# Side-chain preferences at a nanobody interface with a DUF2513 domain-containing protein

The surface that the nanobody covered on its target, a DUF2513 domain-containing protein, was largely helical and rich in charged and polar side chains. It comprised an acidic stretch of helix, a lysine followed by a glutamine-bearing loop, and a helical patch with neighbouring aspartate and arginine residues. Every binding outcome came from a prediction of the interface, and the structures too were computed rather than measured.

Target sequence: MKLQHDCVRDLLLTIEEELPLGKYFSTGSIHEKMQQYSKEDIFYTALKLLEAGYIDATEIKSIGLNDLKIKSLTYFGHLFLDNIRDDRIWVETKSAASKLSGVSLTVLAELASSYVKRKLGLV

Starting nanobody sequence: DVQLVESGGGLVQPGGSLRLSCAASGRTSSTHIMGWFRQAPGKEREFIGAINPLLKTKYYALSEYGRFTISRDNSKNTLYLQMNSLRPEDTAVYYCAARSGHTPRKPEKYDYWGQGTLVTVSS

Here is the predicted structure of the unmutated complex.
């Protein structure tokens, strides 16, 4: 499955805006909030964000179904999101990234950070 | 400030179609998520869908609502809701709303509301 960058950003934003401290979302409850993506895309995205250390979650394994119990953004998840949350920065970052056949999440965040710095006059 | 004015509501027979309009004035047209909600008597306000005009992303509450389509005319600063195959359970007051921010589905996150337009689906 391909990692969809829009799904990455939307998942992080949804966790930040809608997940109360001390609660959790399943991939099913996330899907109710992000119906533009398939459940499979959401699960895959969440799994990769867990592996990258951007979210805190517990894998739940059952017969015929694997799921995630999503608890929070990590500190690094917040830092990553802060680089990509602004809609204008995101449009520019995706445009720059689309010129290549693949861009890692780390490079995507660095592209976004550079656009933020230029917009603020820091570089 | 933002002012939102809905129009296009009325009485329509089951199976019919209706197009709602929401004219926006003020500073919302290019930077705010704009959305449609509805409220039937005795029920809470229900998310229907929204559009982020900068990202050109559309959001819909339920997949079975393939009967409803959101569009926007940037030149007229107008949001539309096309409703097809209407059913009596679609009877409600339909509201246009706008917010800054990223998650489109929670009514309490929206800063600006129209006064609503009544849609009645009855034979």
């Amino acid at each position: 499955m391909k990692l969809q960058h829009d799904c990455v950003r939307d998942l992080l934003l949804t966790i930040e805006e809608e997940l109360p401290l001390g609660k959790y979302f399943s991939t099913g409850s996330i899907h109710e909030k992000m119906q533009q993506y398939s459940k499979e895309d959401i699960f895959y995205t969440a799994l990769k964000l867990l592996e990258a250390g951007y979210i805190d979650a517990t894998e739940i394994k059952s017969i015929g179904l694997n799921d995630l119990k999503i608890k929070s953004l990590t500190y690094f998840g917040h830092l990553f999101l802060d680089n990509i949350r602004d809609d204008r920065i995101w449009v520019e970052t995706k445009s720059a990234a689309s010129k290549l056949s693949g861009v890692s999440l780390t490079v995507l965040a660095e592209l976004a950070s550079s656009y933020v710095k230029r917009k603020l006059g820091l570089v | 400030d933002v002012q939102l004015v809905e129009s296009g509501g009325g009485l329509v027979q089951p199976g019919g179609s209706l197009r709602l309009s929401c004219a926006a004035s003020g500073r919302t047209s290019s930077t705010h998520i704009m959305g449609w909600f509805r409220q039937a008597p005795g029920k809470e306000r229900e998310f229907i869908g929204a559009i982020n005009p900068l990202l050109k992303t559309k959001y819909y509450a339920l997949s079975e609502y393939g009967r409803f389509t959101i569009s926007r005319d940037n030149s007229k600063n107008t949001l539309y809701l096309q409703m097809n195959s209407l059913r009596p359970e679609d009877t409600a007051v339909y509201y246009c709303a706008a917010r800054s921010g990223h998650t489109p589905r929670k009514p309490e996150k929206y800063d600006y509301w129209g006064q609503g337009t009544l849609v009645t689906v009855s034979s």

Residues were numbered sequentially along each chain, without an antibody numbering scheme. In the starting model, the binder's CDR3 loop lay against target L13, E17, E18 and K33. Its CDR2 loop reached target D87, R88 and Q36, and its framework met target Q35. Each mutant was made from the running best, initially the starting nanobody, and compared with it.

## 1. L55D

Binder L55, in CDR2, rested against target D87. The L55D variant's predicted affinity sank below that of the running best, and leucine was kept. The mutant could not be placed on the target with confidence. Aspartate would have brought a negative charge beside target D87 while removing nonpolar surface, and either change could have been unfavourable.

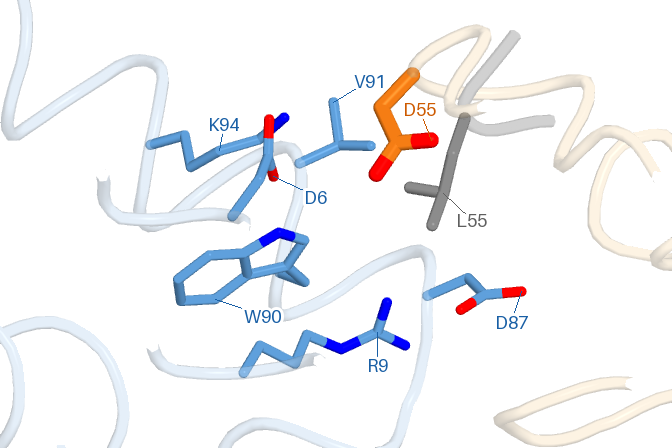
Binder mutation L55D, with the old side chain in gray, the new one in orange and target residues, including D87, W90 and V91, in blue. Each close-up shows one of several predicted models, with close polar atoms joined by dashes; some don't hold up in repeat predictions, and the text doesn't count them.

## 2. L54F+R105K+K106T+K109L

In the binder's CDR2, L54 lay against target D87 and R88. In its CDR3, R105 touched target K33 and hydrogen-bonded to that residue's backbone, while binder K106 met target E18 close to the like charge of target K33. Binder K109 only grazed target E17. Compared with the running best, L54F+R105K+K106T+K109L produced much tighter predicted binding, and all four mutations were carried forward.

Binder F54 kept the same partners, and binder K105 touched target K33 and hydrogen-bonded to target Q35. Target E18 gained hydrogen bonds from binder T106 and T103 as well as packing from binder L109, and binder T103 also settled against target T14. Relief of charge repulsion and a better fit around target E18 were plausible causes, although this mutant alone could not separate the four contributions.

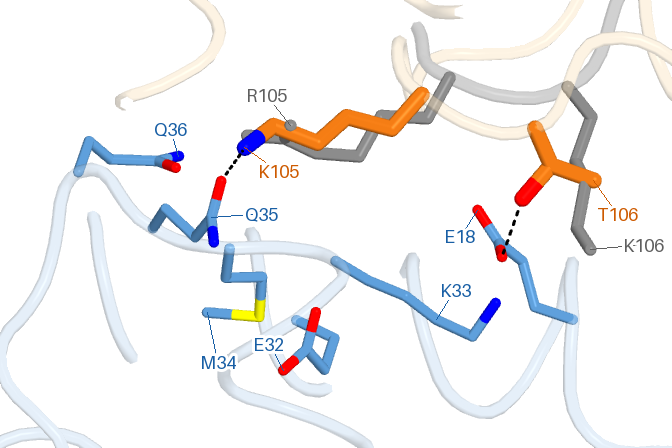
Binder mutations R105K+K106T with target E18, K33, Q35 and Q36.

## 3. L109K

Binder L109 leaned on target E18, and this mutation restored the starting lysine. Much weaker binding was computed for L109K, so leucine stayed. The lysine exchanged the packing contact for a hydrogen bond to the backbone of target E17. By isolating position 109, the reversion suggested that leucine had contributed to the previous gain. Glutamate has a nonpolar stem beneath its charged tip, and covering it may have been worth more than placing an opposite charge nearby.

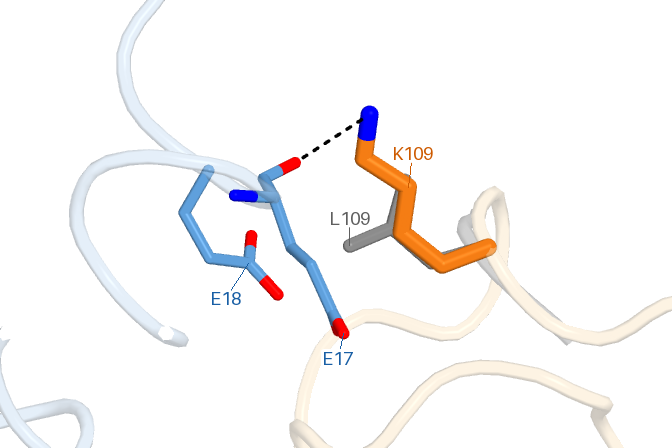
Binder mutation L109K with target E17 and E18.

## 4. F54I

The aromatic side chain of binder F54 sat against target D87 and R88. For the F54I variant, predicted binding improved, and it became the running best. Isoleucine touched the same two residues, while binder H102 lost a hydrogen bond to target D87 and gained one to target E17. The compact, branched side chain may have fitted the patch better, although the rearrangement in CDR3 could also have contributed.

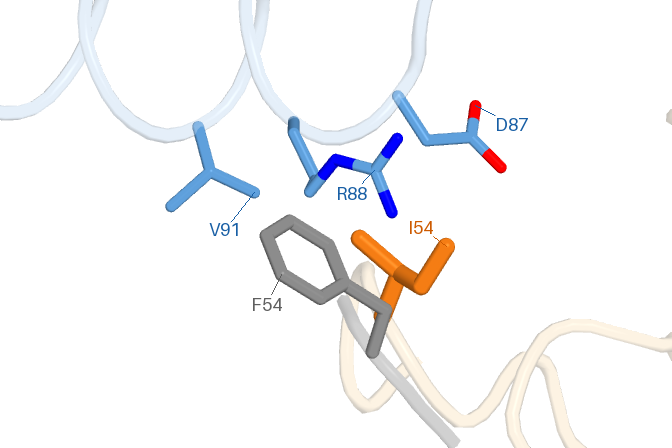
Binder mutation F54I with target D87, R88 and V91.

## 5. L109R

Here arginine replaced the binder leucine that covered target E18. The predicted effect of L109R was to weaken binding greatly, and the mutation was dropped. Like lysine, arginine hydrogen-bonded to the backbone of target E17 and gave up the packing on target E18. Binder H102 also lost its packing against target R85. The agreement between the two basic residues pointed to a preference for nonpolar contact, despite the acidic surroundings.

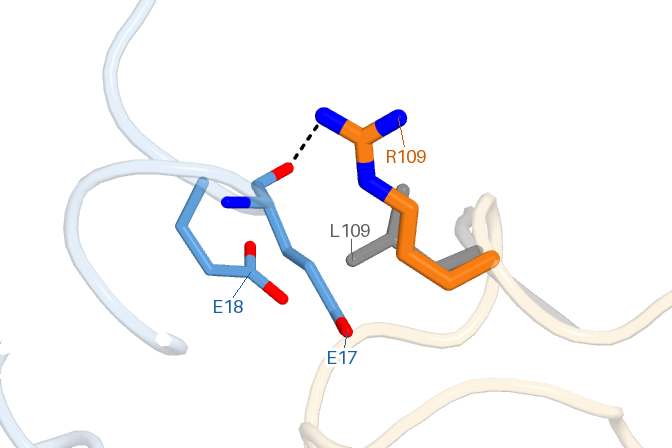
Binder mutation L109R with target E17 and E18.

## 6. K105R

Binder K105 lay along target K33 and hydrogen-bonded to target Q35. The K105R variant's modelled affinity rose above that of the running best, and the starting arginine was reinstated. It now packed against target K33 and Q35 and hydrogen-bonded to target Q35 and Q36, while the backbone of binder L62 regained a hydrogen bond to target Q35. The broad guanidinium group, with its several donors, probably served the glutamine loop better than a single amine. The gain in mutant 2 had therefore probably come despite R105K.

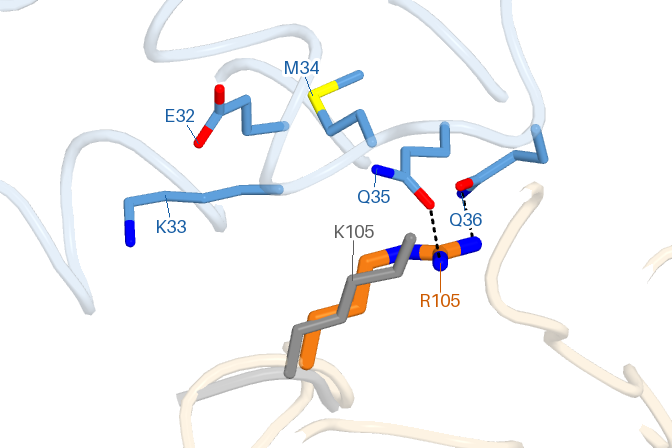
Binder mutation K105R with target K33, Q35 and Q36.

## 7. I54H

Binder I54 contacted both D87 and R88 of the target. Relative to the running best, I54H produced looser predicted binding, and isoleucine was retained. Histidine kept only the contact with target D87. Binder H102 regained its hydrogen bond to that aspartate but ceased to pack against target R85. As with phenylalanine, a flat ring seemed less suited to this position than a branched aliphatic group.

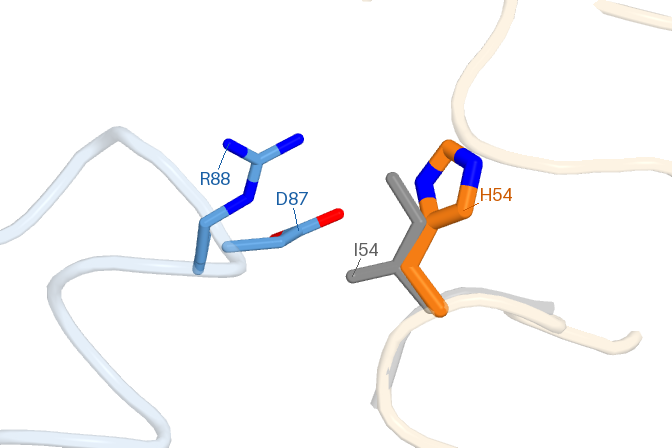
Binder mutation I54H with target D87 and R88.

## 8. R105G

The side chain of binder R105 spanned target K33, Q35 and Q36. The computation for R105G gave far weaker binding, leaving the running best unchanged. Glycine merely brushed target E18 and K33. Elsewhere, binder L62 rearranged its contacts with the glutamine loop, binder L55 reached target W90, and the backbone of binder H102 lost its hydrogen bond to target E17. Removal of the arginine's contacts was the simplest explanation, perhaps compounded by a more flexible CDR3.

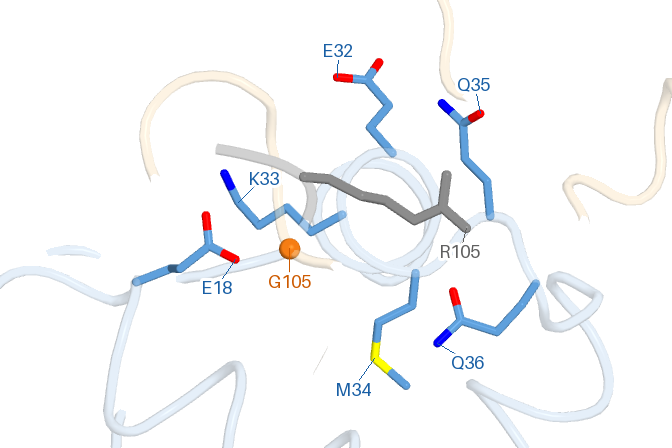
Binder mutation R105G with target E18, K33, Q35 and Q36.

## 9. I54L+R99N+T103R+L109K

Binder I54 touched target D87 and R88, binder R99 formed a salt bridge with target E17, and binder L109 covered target E18. Binder T103 nestled among target T14, E17 and E18, hydrogen-bonding to both glutamates. For the I54L+R99N+T103R+L109K variant, predicted binding deteriorated sharply, and none of the mutations was kept. No reliable bound arrangement emerged. L109K had been very costly alone and might have sufficed, so the other three could not be judged individually.

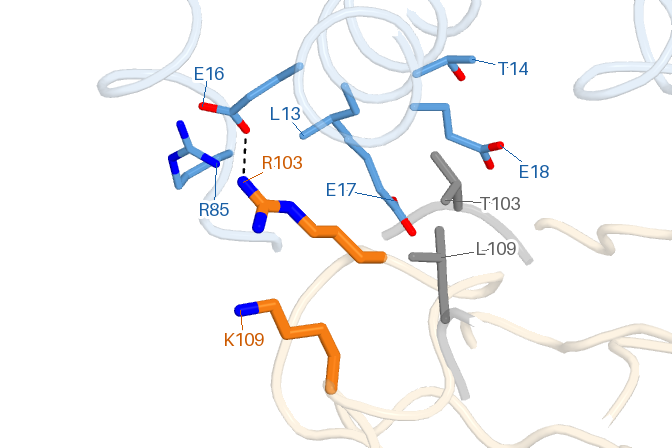
Binder mutations T103R+L109K with target T14, E17 and E18.

## 10. T103E

Binder T103 packed against target T14, E17 and E18, using its hydroxyl to bond to both glutamates and its backbone to bond to target E17. T103E was predicted to weaken binding severely, and threonine remained. The model gave no dependable placement for this mutant. A longer, negatively charged side chain would probably have been repelled by the two glutamates, and a carboxylate could not have replaced the hydroxyl as a donor.

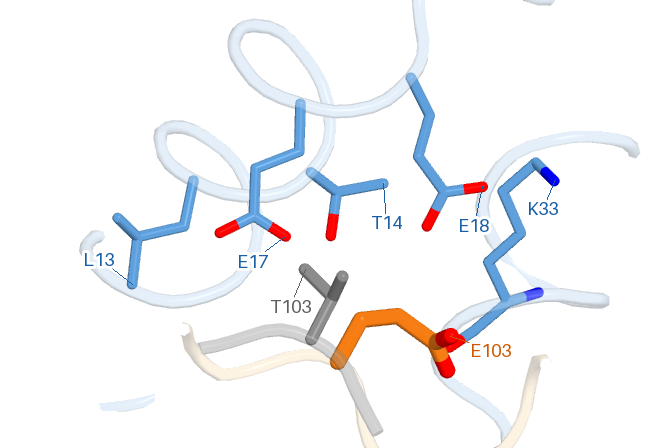
Binder mutation T103E with target T14, E17, E18 and K33.

## 11. I54K+G101N+H102D+T103Y

Binder I54 rested on target D87 and R88, and binder G101 skimmed target E17. Binder H102 packed against target L13, E17 and R85 and hydrogen-bonded to the latter two, while binder T103 engaged target T14, E17 and E18. The predicted affinity of I54K+G101N+H102D+T103Y fell far below that of the running best, and the mutant was set aside. Its position on the target was uncertain. An aspartate near target E17 and a bulky tyrosine in the threonine's place were both plausible liabilities, but no mutation could be singled out.

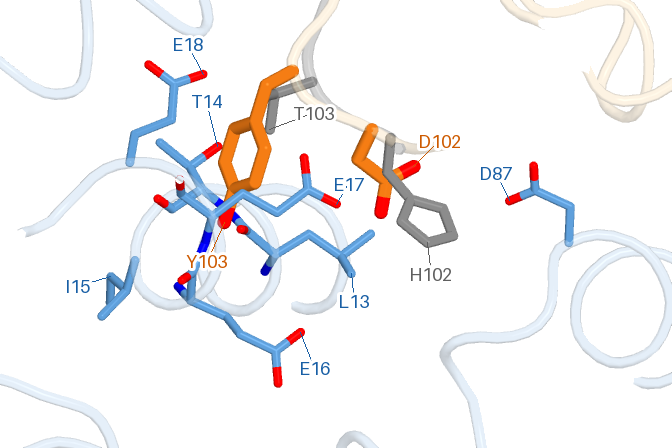
Binder mutations H102D+T103Y, laid onto the earlier design's pose, with target L13, T14, E17, E18 and D87.

## 12. G101H

Binder G101, in CDR3, made only glancing contact with target E17. Set against the running best, G101H produced looser modelled binding, so glycine was kept. Histidine touched the same glutamate just as lightly, and the contacts did not explain the loss. Glycine may have permitted a loop shape that was harder to adopt with a side chain present.

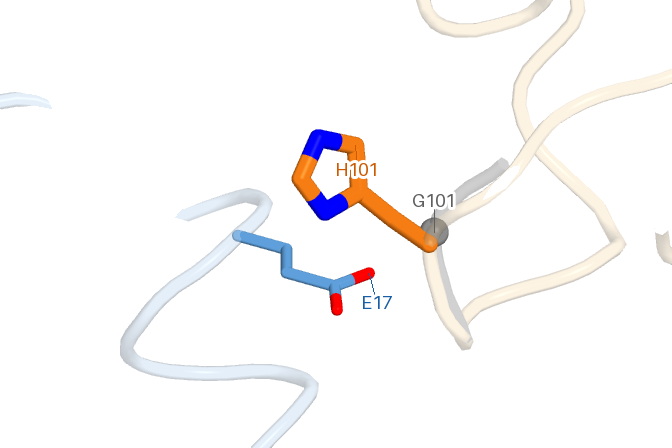
Binder mutation G101H with target E17.

## 13. T106H

In the running best, binder T106 hydrogen-bonded to both E18 and K33 of the target. Far weaker binding was computed for T106H, and it was not adopted. Histidine lay against target E18 but made neither bond. Binder T103 lost its packing on target E18, and binder R105 exchanged its bond to target Q36 for one to the backbone of target K33. A small hydroxyl group, able to donate and accept at once, apparently bridged the acid and the base in a way the larger ring could not.

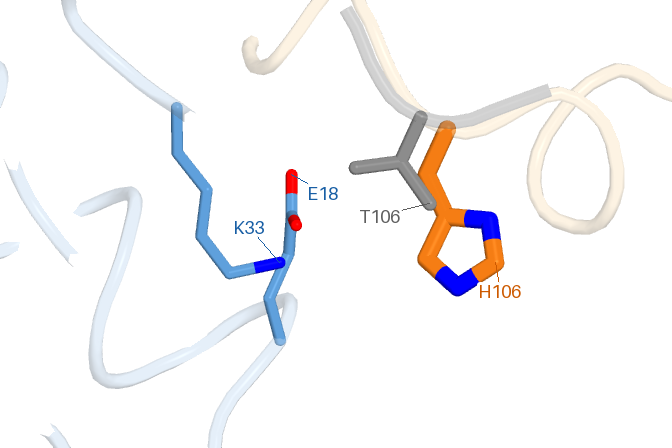
Binder mutation T106H with target E18 and K33.

## 14. L55Y

Binder L55 had target D87 as its packing partner. For the L55Y variant, predicted binding deteriorated greatly, and leucine again stayed. Tyrosine nevertheless touched target D87, W90 and V91 and hydrogen-bonded to the tryptophan, so the contacts did not account for the result. Accommodating the larger, more polar ring may have carried a cost that outweighed its added interactions.

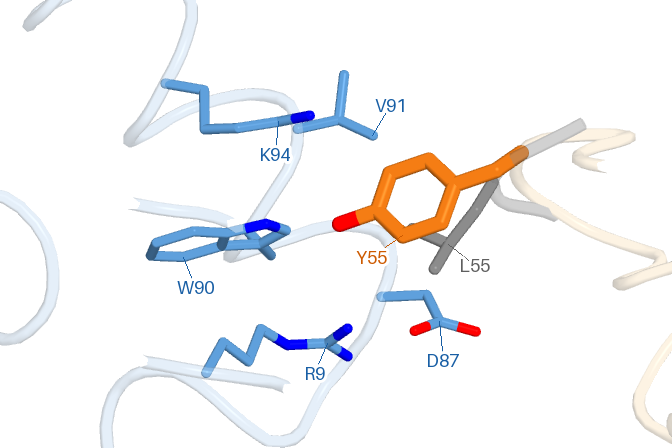
Binder mutation L55Y with target D87, W90 and V91.

## 15. T31S+I54L+R99N+T103R

Binder T31, in CDR1, had no persistent contact with the target. Binder I54 met target D87 and R88, binder R99 paired with target E17, and binder T103 engaged target T14, E17 and E18. The modelled effect of T31S+I54L+R99N+T103R was to weaken binding substantially, and the running best stood.

Binder S31 lightly touched target D87 and R88, and binder L54 preserved the packing there, but binder N99 made no lasting contact. Binder R103 stretched along the helix, forming a salt bridge with target D10 and a hydrogen bond to target T14 in place of the bonds to the glutamates. Hydrogen bonds from binder L62, R105 and T106 to target Q35, Q36 and K33, respectively, also disappeared. The new salt bridge apparently did not compensate for the disrupted network, although the loss could not be assigned to one mutation.

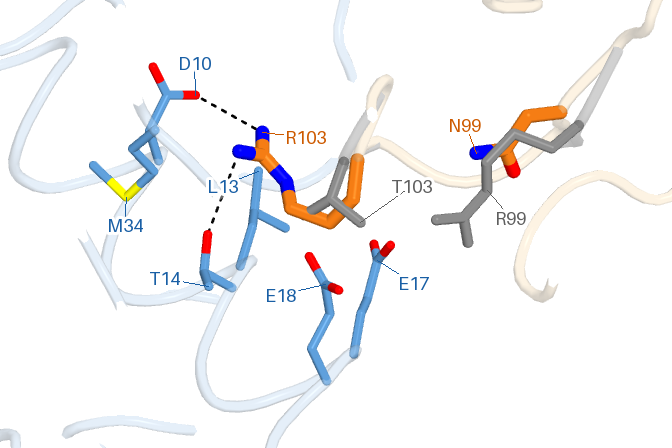
Binder mutations R99N+T103R with target D10, T14, E17 and E18.

## 16. T106Y

Binder T106 linked target E18 and K33 through hydrogen bonds. The T106Y variant's expected affinity sank far below that of the running best, and threonine was retained. No trustworthy model of the complex was obtained. Tyrosine also carries a hydroxyl, but at the far end of a rigid ring, and together with T106H this result suggested that the site favoured a small side chain.

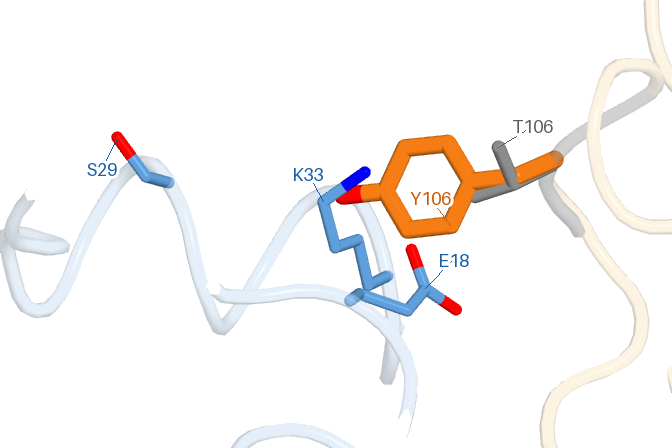
Binder mutation T106Y, laid onto the earlier design's pose, with target E18, S29 and K33.

## The best design and the preferences of the target

The best design overall was mutant 6, which differed from the start by L54I+K106T+K109L. It was predicted to bind far more tightly than the starting nanobody, and its interface was modelled with confidence.

Final nanobody sequence: DVQLVESGGGLVQPGGSLRLSCAASGRTSSTHIMGWFRQAPGKEREFIGAINPILKTKYYALSEYGRFTISRDNSKNTLYLQMNSLRPEDTAVYYCAARSGHTPRTPELYDYWGQGTLVTVSS

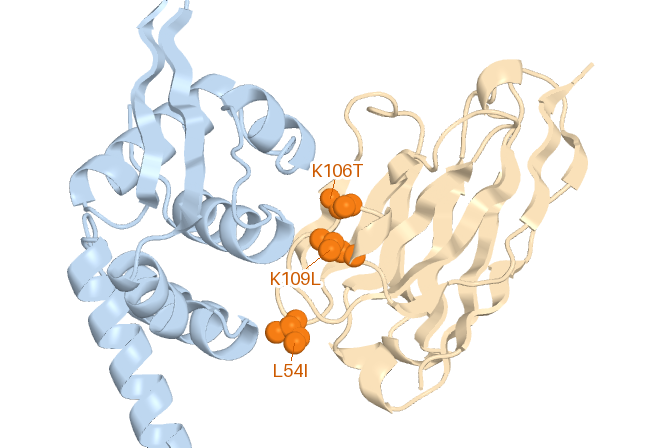
The whole final complex, with the target in pale blue, the binder in pale orange and the side chains that differ from the start as orange spheres.

The predictions favoured a CDR3 fitted closely around target E17, E18 and K33 and the glutamine loop. In the binder, this meant small hydrogen-bonding threonines at 103 and 106, arginine at 105 to reach both glutamines, leucine at 109 to cover target E18, and glycine rather than histidine at 101. Binder R99 and H102 both engaged target E17, although neither was mutated alone. In CDR2, the preferred residues against the patch around target D87 were aliphatic, with isoleucine at binder position 54 and leucine at 55. Binder N52, Y59 and L62 supplied further contacts but were never varied.

The predictions disfavoured acidic residues at binder positions 55 and 103, which faced target carboxylates, as well as rings at 54, 55 and 106 and removal of the side chain at 105. They also disfavoured lysine and arginine at binder position 109, where even this acidic surface was better served by nonpolar packing than by an opposite charge.